User: The target is a HAD family hydrolase from Conchiformibius: MIIFLDFDGVLHPNLALRQGSRLWQQLPVFTTFLSQKEWADCAVVVSSSWRIGRDLAQLQTVFPPDLRPRIIGTTPILHTHNRTRGSRQREIECWLRDFAYPADAWLALDDTAWYFDEHCPHLFLCNGQTGLIHADLPRLHAQLHTLSAKPLP

The starting nanobody, numbered sequentially along its chain, is: QVQLQESGGGLVQAGGSLKLSCTASGLISSINSMGWFRQIARKKREFVASILTSTGSTNYLDSVKGRFIISRDDAKNTLYLQMNSLKPEDTAVYYCAATEYGVPLPSEKFYSYWGQGTQVTVSS

The predicted pose of the binder on its target:
């Protein structure tokens, strides 16, 4: 299972980005989820615009040291100045193809539905005004179980 | 800085069993996952199985699931692949591989360290 992770509107509210303060305030919600034994096999690929101009090692420093080995890459940068519906989903699908991953064994954590196909079953849509919150986690777990075809505990 | 050495390949009849070994040496503290890949003829390497060094969590290629068992002996720094109910389509060169990433990874692009390979031939 691959989690394609956006930063803005997921790991912090979008307002935090505009003001340049209190970045990463929702990171503990994501790292608590990612640290569960049930999800120890989940890899993370960065799909955020934060990947532009940064290498993987720089992006990994956002995360606690014990989780950095699970941050394994970034999606390709495709003609980003011409964003269209599904444009981020196309970048994700390119990554999956390039690394020979199953086309259906992934989830995106993102706050922007426009970047995905309408009703995309792989999208977990975060509220960009809050980022990922603890109240989201039961729904996130349920969707991951559906996508992984694993039985619920 | 990490050397991997495979052994245990050979010729076996269909339905038979074979156990591969891979001994790791050098700076092994940097290794967070190990796995087996196989290569048929001139095709790209295919993921077979992996194991996380911290949790012992395993992953398998669907076509070998239930027939192959990956395991590790921490004291000997040795990775194993027990291959049961072997089929002619399992014939390949089998490679041991290791990575600093701490998740199951099916792409060879994530593995920094490789063994020399060991031939497994399954006769019909």
């Amino acid at each position: 299972m691959i989690i394609f992770l956006d930063f803005d509107g997921v790991l912090h509210p979008n307002l935090a980005l505009r003001q340049g303060s209190r970045l990463w305030q929702q990171l503990p919600v994501f790292t608590t989820f990612l640290s569960q034994k049930e999800w120890a096999d989940c890899a993370v690929v960065v799909s955020s615009s934060w990947r532009i101009g940064r290498d993987l090692a720089q992006l990994q420093t956002v995360f606690p040291p014990d989780l950095r080995p699970r941050i394994i890459g970034t999606t390709p940068i495709l003609h980003t100045h011409n964003r269209t519906r599904g444009s981020r989903q196309r970048e994700i699908e390119c990554w999956l193809r390039d690394f020979a991953y199953p086309a259906d064994a992934w989830l995106a954590l993102d706050d922007t539905a426009w970047y995905f196909d309408e009703h995309c079953p792989h999208l977990f849509l975060c509220n960009g005004q809050t980022g990922l919150i603890h109240a989201d986690l039961p729904r996130l777990h349920a969707q991951l179980h559906t996508l992984s075809a694993k039985p619920l505990p | 800085q990490v050397q991997l050495q495979e052994s245990g390949g050979g010729l076996v009849q269909a339905g038979g069993s074979l156990k591969l070994s891979c001994t790791a040496s050098g700076l092994i503290s940097s290794i967070n996952s190990m796995g087996w890949f196989r290569q048929i003829a001139r095709k790209k390497r295919e993921f077979v199985a992996s194991i996380l060094t911290s949790t012992g969590s395993t992953n398998y290629l669907d076509s070998v699931k239930g027939r192959f068992i990956i395991s590790r002996d921490d004291a000997k720094n040795t990775l194993y692949l027990q291959m049961n109910s072997l089929k002619p389509e399992d014939t390949a060169v089998y490679y041991c591989a290791a990575t600093e990433y701490g998740v199951p990874l099916p792409s060879e692009k994530f593995y920094s360290y490789w063994g020399q390979g060991t031939q497994v031939t399954v006769s019909s």

All structures and outcomes here are model predictions, untested by experiment. What does N32Y in the binder's CDR1 do?

Model: N32Y ranks about level with the start, which remains the working design. Tyrosine rests against target P69, which asparagine only grazes, but binder L105 loses its packing against target I72.

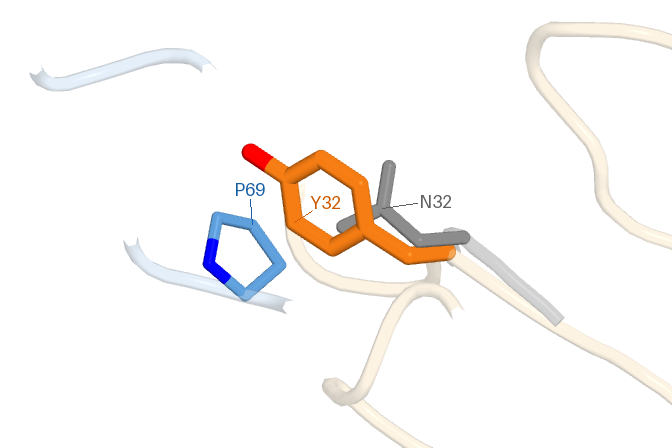
N32Y beside target P69, with the old side chain gray, the new one orange and the target blue. The close-ups each come from a single predicted structure, whose polar contacts are dashed; only those that persist from model to model count as bonds in the text.

User: What about Y101E+V103I+P106L in CDR3?

Model: This mutant ranks lower and has no reliable pose. Originally, binder Y101 covers target L56 and I72, V103 meets target A43 and R70, and P106 meets the target's own Y101. Glutamate probably suits the nonpolar L56 and I72 poorly, though its effect is not isolated.

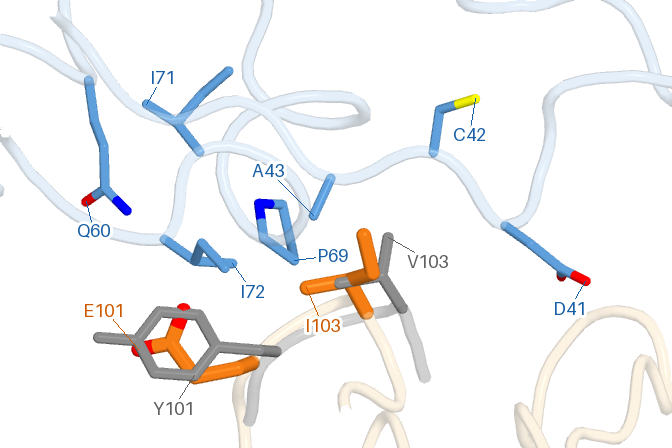
V103I and Y101E overlaid on the earlier pose, near target A43 and I72.

User: And G102K+V103D+L105N?

Model: These changes are expected to reduce affinity. Binder G102 shares a backbone-to-backbone hydrogen bond with target P69, while V103 and L105 supply nonpolar packing. The mutant cannot be placed confidently; losing glycine's flexibility or making that packing surface polar could each contribute.

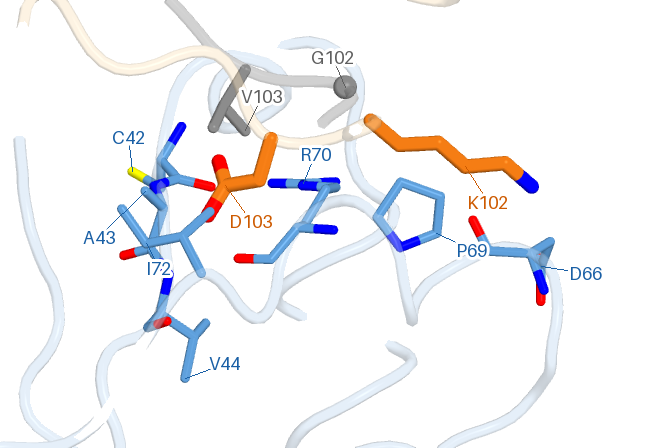
V103D and G102K overlaid on the earlier pose, near target A43, P69 and R70.

User: How does K109S fare?

Model: K109S scores below the working design. This CDR3 lysine hydrogen-bonds to the backbone of target D98 and lies against F99. Serine is probably too short to do both, and its pose is uncertain.

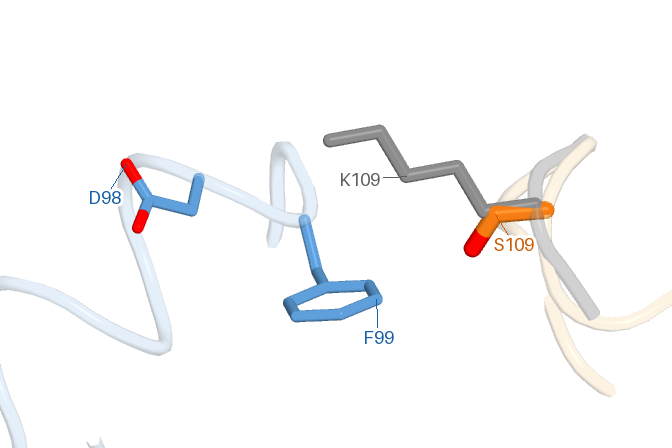
K109S overlaid on the earlier pose, beside target D98 and F99.

User: What about nearby S107N?

Model: S107N is predicted to stabilize the complex and joins the working design. Asparagine keeps serine's packing against target F99 and adds a hydrogen bond to that residue's backbone. The amide's longer reach may explain the gain, even though binder K109 loses its bond to target D98.

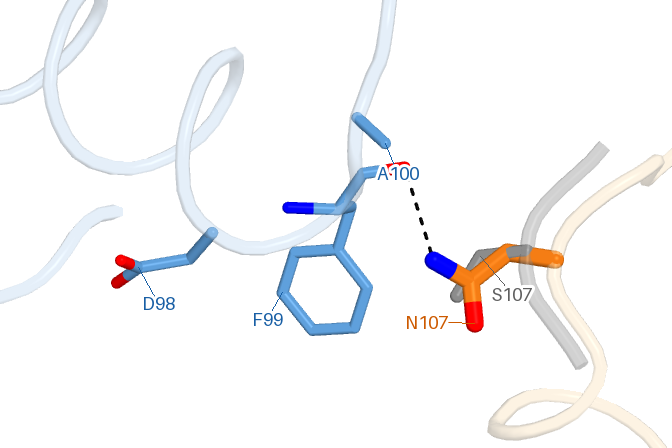
S107N beside target D98, F99 and A100.

User: What happens with N32S+V103I+L105G?

Model: It ranks far lower, without a dependable pose. In the working design, N32 contacts target P69, V103 meets target D41, A43 and R70, and L105 meets target I72. Glycine may remove packing and loosen CDR3, but any of these changes could matter.

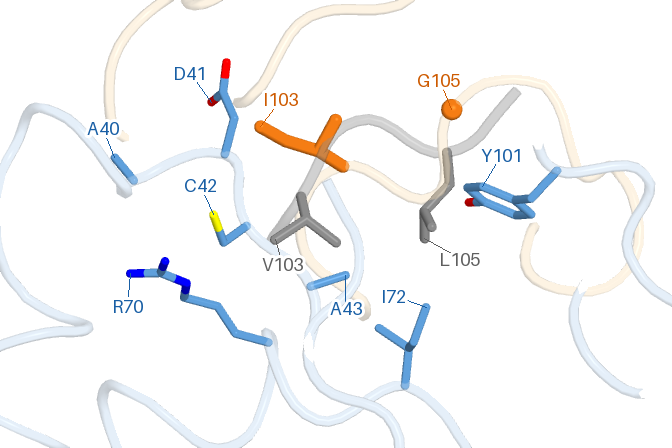
V103I and L105G overlaid on the earlier pose, near target A43, R70 and I72.

User: And E100Q+Y101F in CDR3?

Model: The pair is expected to enhance affinity, and both are carried forward. Q100 brushes target Q60 as well as P69, while F101 adds target I71 to tyrosine's contacts with L56 and I72. Dropping the hydroxyl may suit this nonpolar patch, though removing glutamate's charge could also help.

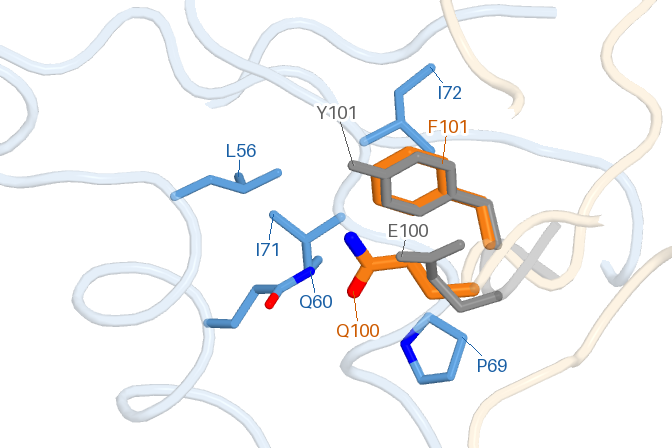
Y101F and E100Q near target L56, Q60, I71 and I72.

User: What does F110S do?

Model: F110S is predicted to destabilize the complex greatly. The CDR3 phenylalanine nestles among target I72, W95, F99 and Y101. Small, polar serine presumably cannot fill that largely aromatic site, and no convincing pose emerges.

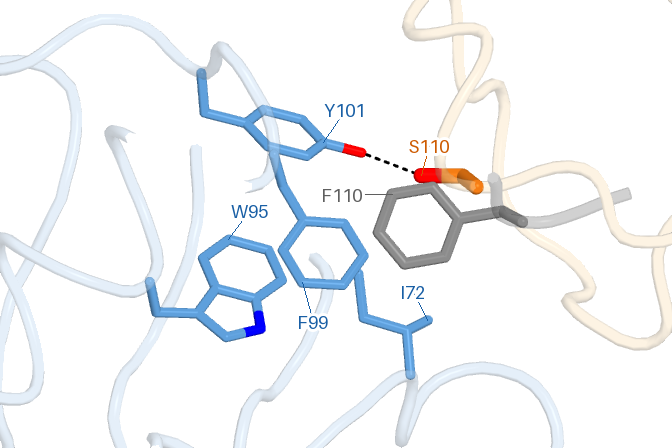
F110S among target I72, W95, F99 and Y101.

User: How about F101W?

Model: F101W scores far below the working design. Tryptophan still meets target L56 and I72, but trades I71 for P69. The larger ring may fit awkwardly, although the contacts alone do not explain so large a drop.

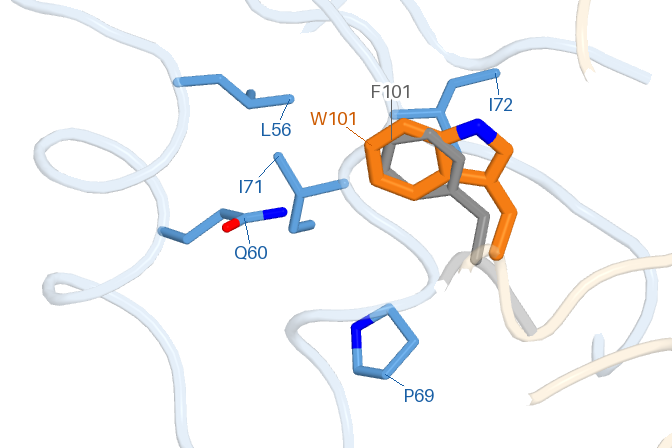
F101W near target L56, P69, I71 and I72.

User: And F110P?

Model: A large reduction in affinity is expected, and the pose is unresolved. Like serine, proline lacks the aromatic ring that reaches target I72, W95, F99 and Y101, a likely shared cause. It may also distort the backbone.

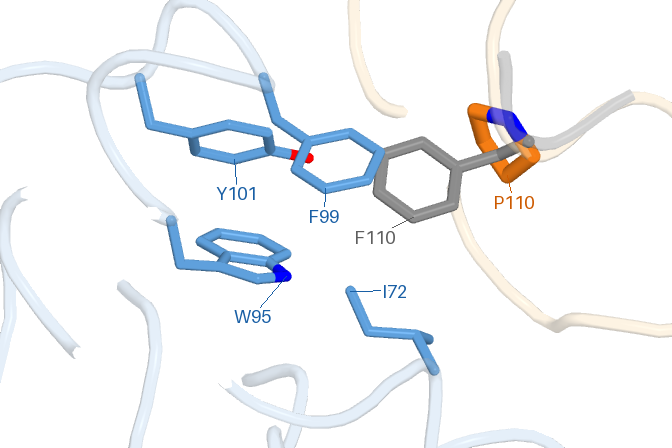
F110P overlaid on the earlier pose, among target I72, W95 and F99.

User: What comes of N32Y+P106R+K109R?

Model: This mutant ranks higher and becomes the working design. Y32 keeps the contact with target P69, and R109 keeps lysine's bond to the target D98 backbone and its packing against F99. R106 finds no lasting partner where proline grazed target Y101, and binder F110 loses its packing against that tyrosine. These contacts do not explain the gain, and N32Y alone was neutral earlier.

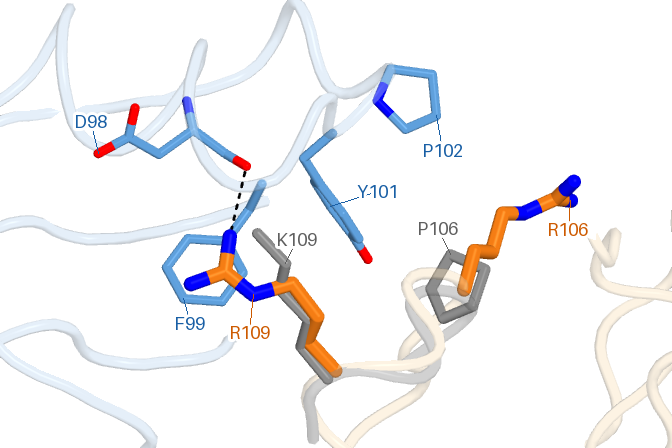
K109R and P106R near target D98, F99 and Y101.

User: What about F101G+R109A?

Model: It ranks far lower, with no trustworthy placement. The changes remove both the ring covering target L56 and I72 and the long side chain reaching target D98 and F99, probably costing two anchors at once.

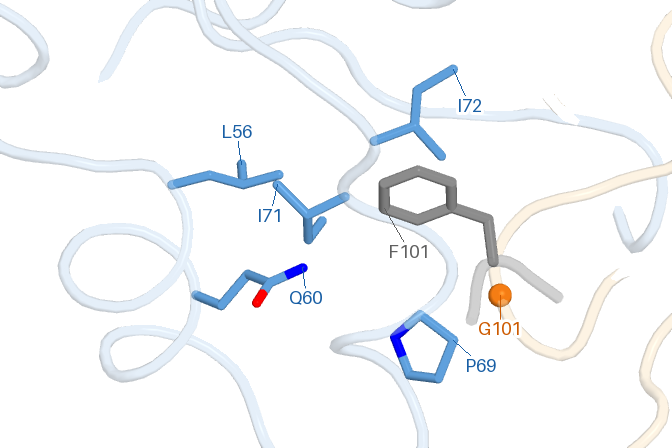
F101G near target L56, I71 and I72.

User: How does Y32W compare?

Model: Y32W scores about the same, so tyrosine stays. Either ring lies against target P69, and binder F110 regains its contact with target Y101. Position 32 seems tolerant, with little to gain from extra bulk.

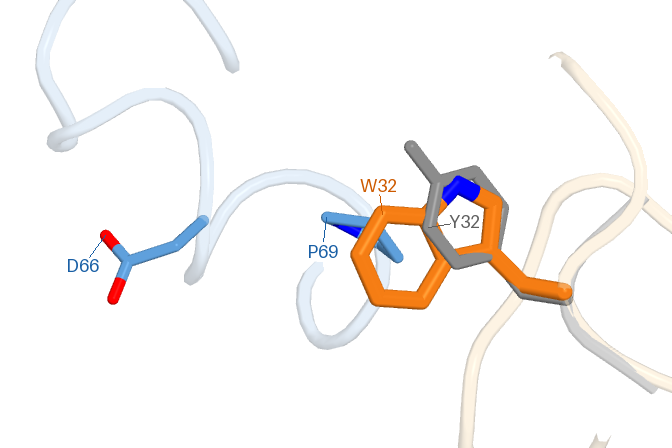
Y32W beside target D66 and P69.

User: And F101L+R109T?

Model: Together they are expected to reduce affinity sharply. Leucine keeps target I72 but loses L56, while threonine loses the bond to target D98 and only skims F99. Both replacements appear too short, and a new hydrogen bond from binder S57 to target D41 does not compensate.

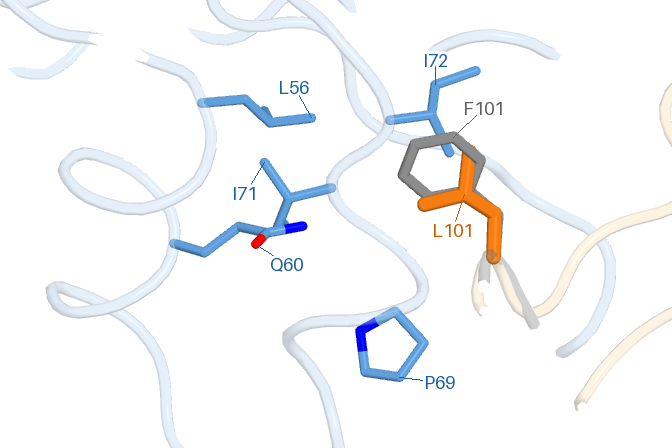
F101L near target L56 and I72.

User: What does S57N+F101Y+L105A do?

Model: It scores far below the working design, and its pose is unclear. Beforehand, S57 in CDR2 lightly touches target D41, and L105 brushes target I72 and Y101. Restoring the hydroxyl near target L56 and I72 may hurt, but the start accommodates that tyrosine, so the other changes probably contribute.

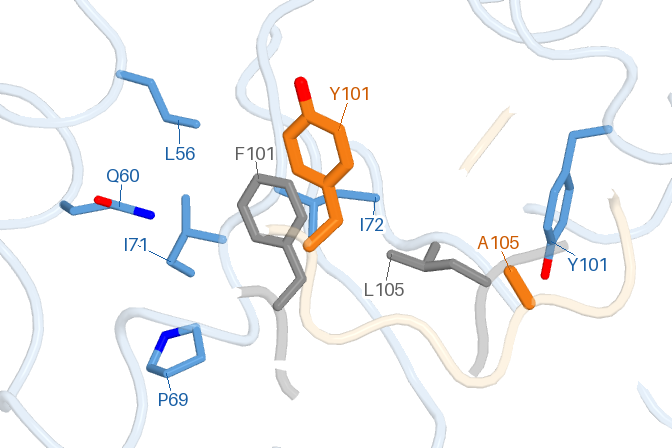
F101Y and L105A near target L56, I72 and Y101.

User: How about S57P+F101W+R106E?

Model: This combination is predicted to destabilize the complex severely, leaving no reliable pose. S57 and R106 have little target contact to lose, whereas F101 covers target L56 and I72. Given its earlier result alone, F101W could be enough to explain the drop.

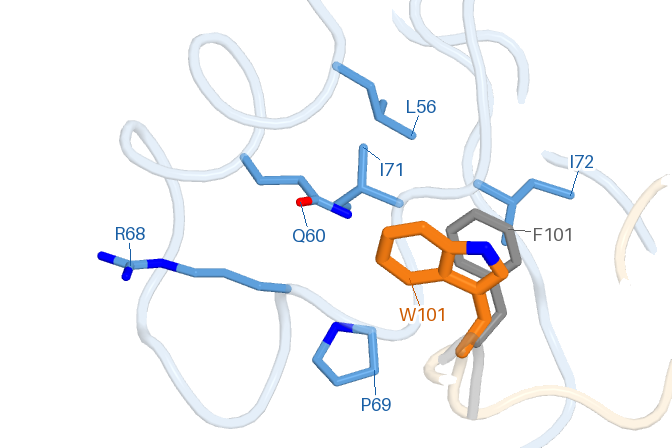
F101W overlaid on the earlier pose, near target L56, P69 and I72.

User: And L105Y?

Model: L105Y ranks far lower and cannot be placed with confidence. Leucine only grazes target I72 and Y101, so lost contacts explain little. Tyrosine may crowd the interface or alter the shape of CDR3.

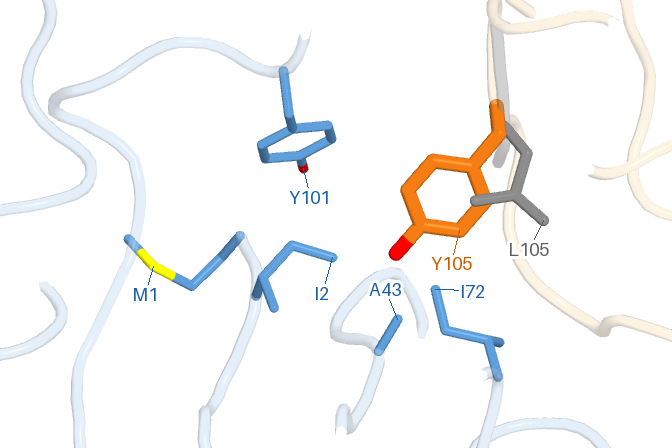
L105Y near target A43, I72 and Y101.

User: What happens with T55D+F101L+P104L?

Model: The mutant is expected to reduce affinity greatly, and its pose is uncertain. T55 in CDR2 has no stable target partner, but F101 meets target L56 and I72, and P104 rests on target D41. Losing the aromatic ring or proline's rigidity might be responsible, though neither is isolated.

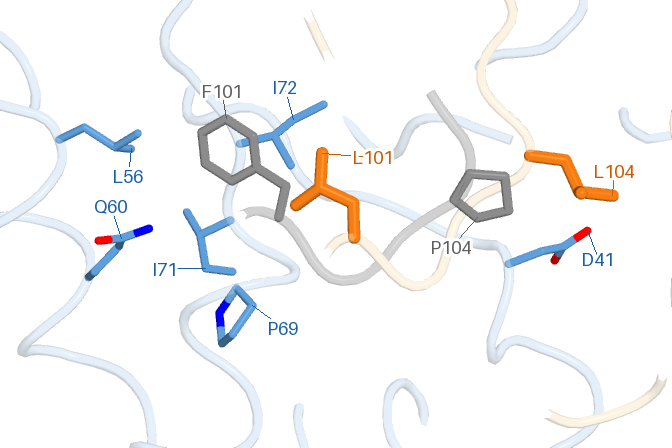
F101L and P104L near target D41, L56 and I72.

User: Which design is best overall, and what does this target want?

Model: The best carries N32Y+E100Q+Y101F+P106R+S107N+K109R and ranks far higher than the start, with a confidently predicted interface. Its sequence is: QVQLQESGGGLVQAGGSLKLSCTASGLISSIYSMGWFRQIARKKREFVASILTSTGSTNYLDSVKGRFIISRDDAKNTLYLQMNSLKPEDTAVYYCAATQFGVPLRNERFYSYWGQGTQVTVSS

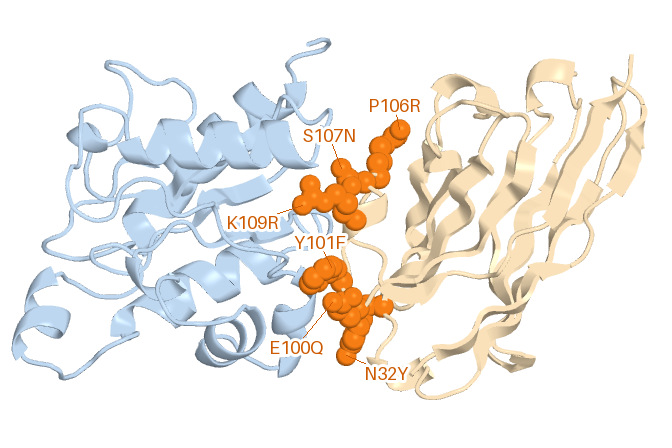
The final complex, with the target pale blue, the binder pale orange and side chains that differ from the start as orange spheres.

The predictions favor an interface carried by CDR3 and anchored by two phenylalanines: F101 against target L56 and I72, and F110 against target I72, W95 and F99. They also favor polar side chains long enough to hydrogen-bond to the target's backbone: asparagine at 107 for F99, and arginine or lysine at 109 for D98.

Between the anchors, the best design retains G102, bonded to the backbone of target P69, compact V103 against target D41, A43 and R70, and P104 against D41, although none is changed on its own. Leucine is favored at 105 despite its light contact, while CDR1 position 32 accepts asparagine, tyrosine or tryptophan beside target P69.

The predictions argue against tryptophan at 101, tyrosine at 105, a short side chain at 109 and loss of the ring at 110. Less directly, the combined mutants disfavor smaller or charged residues at 101 and small or polar ones at 105.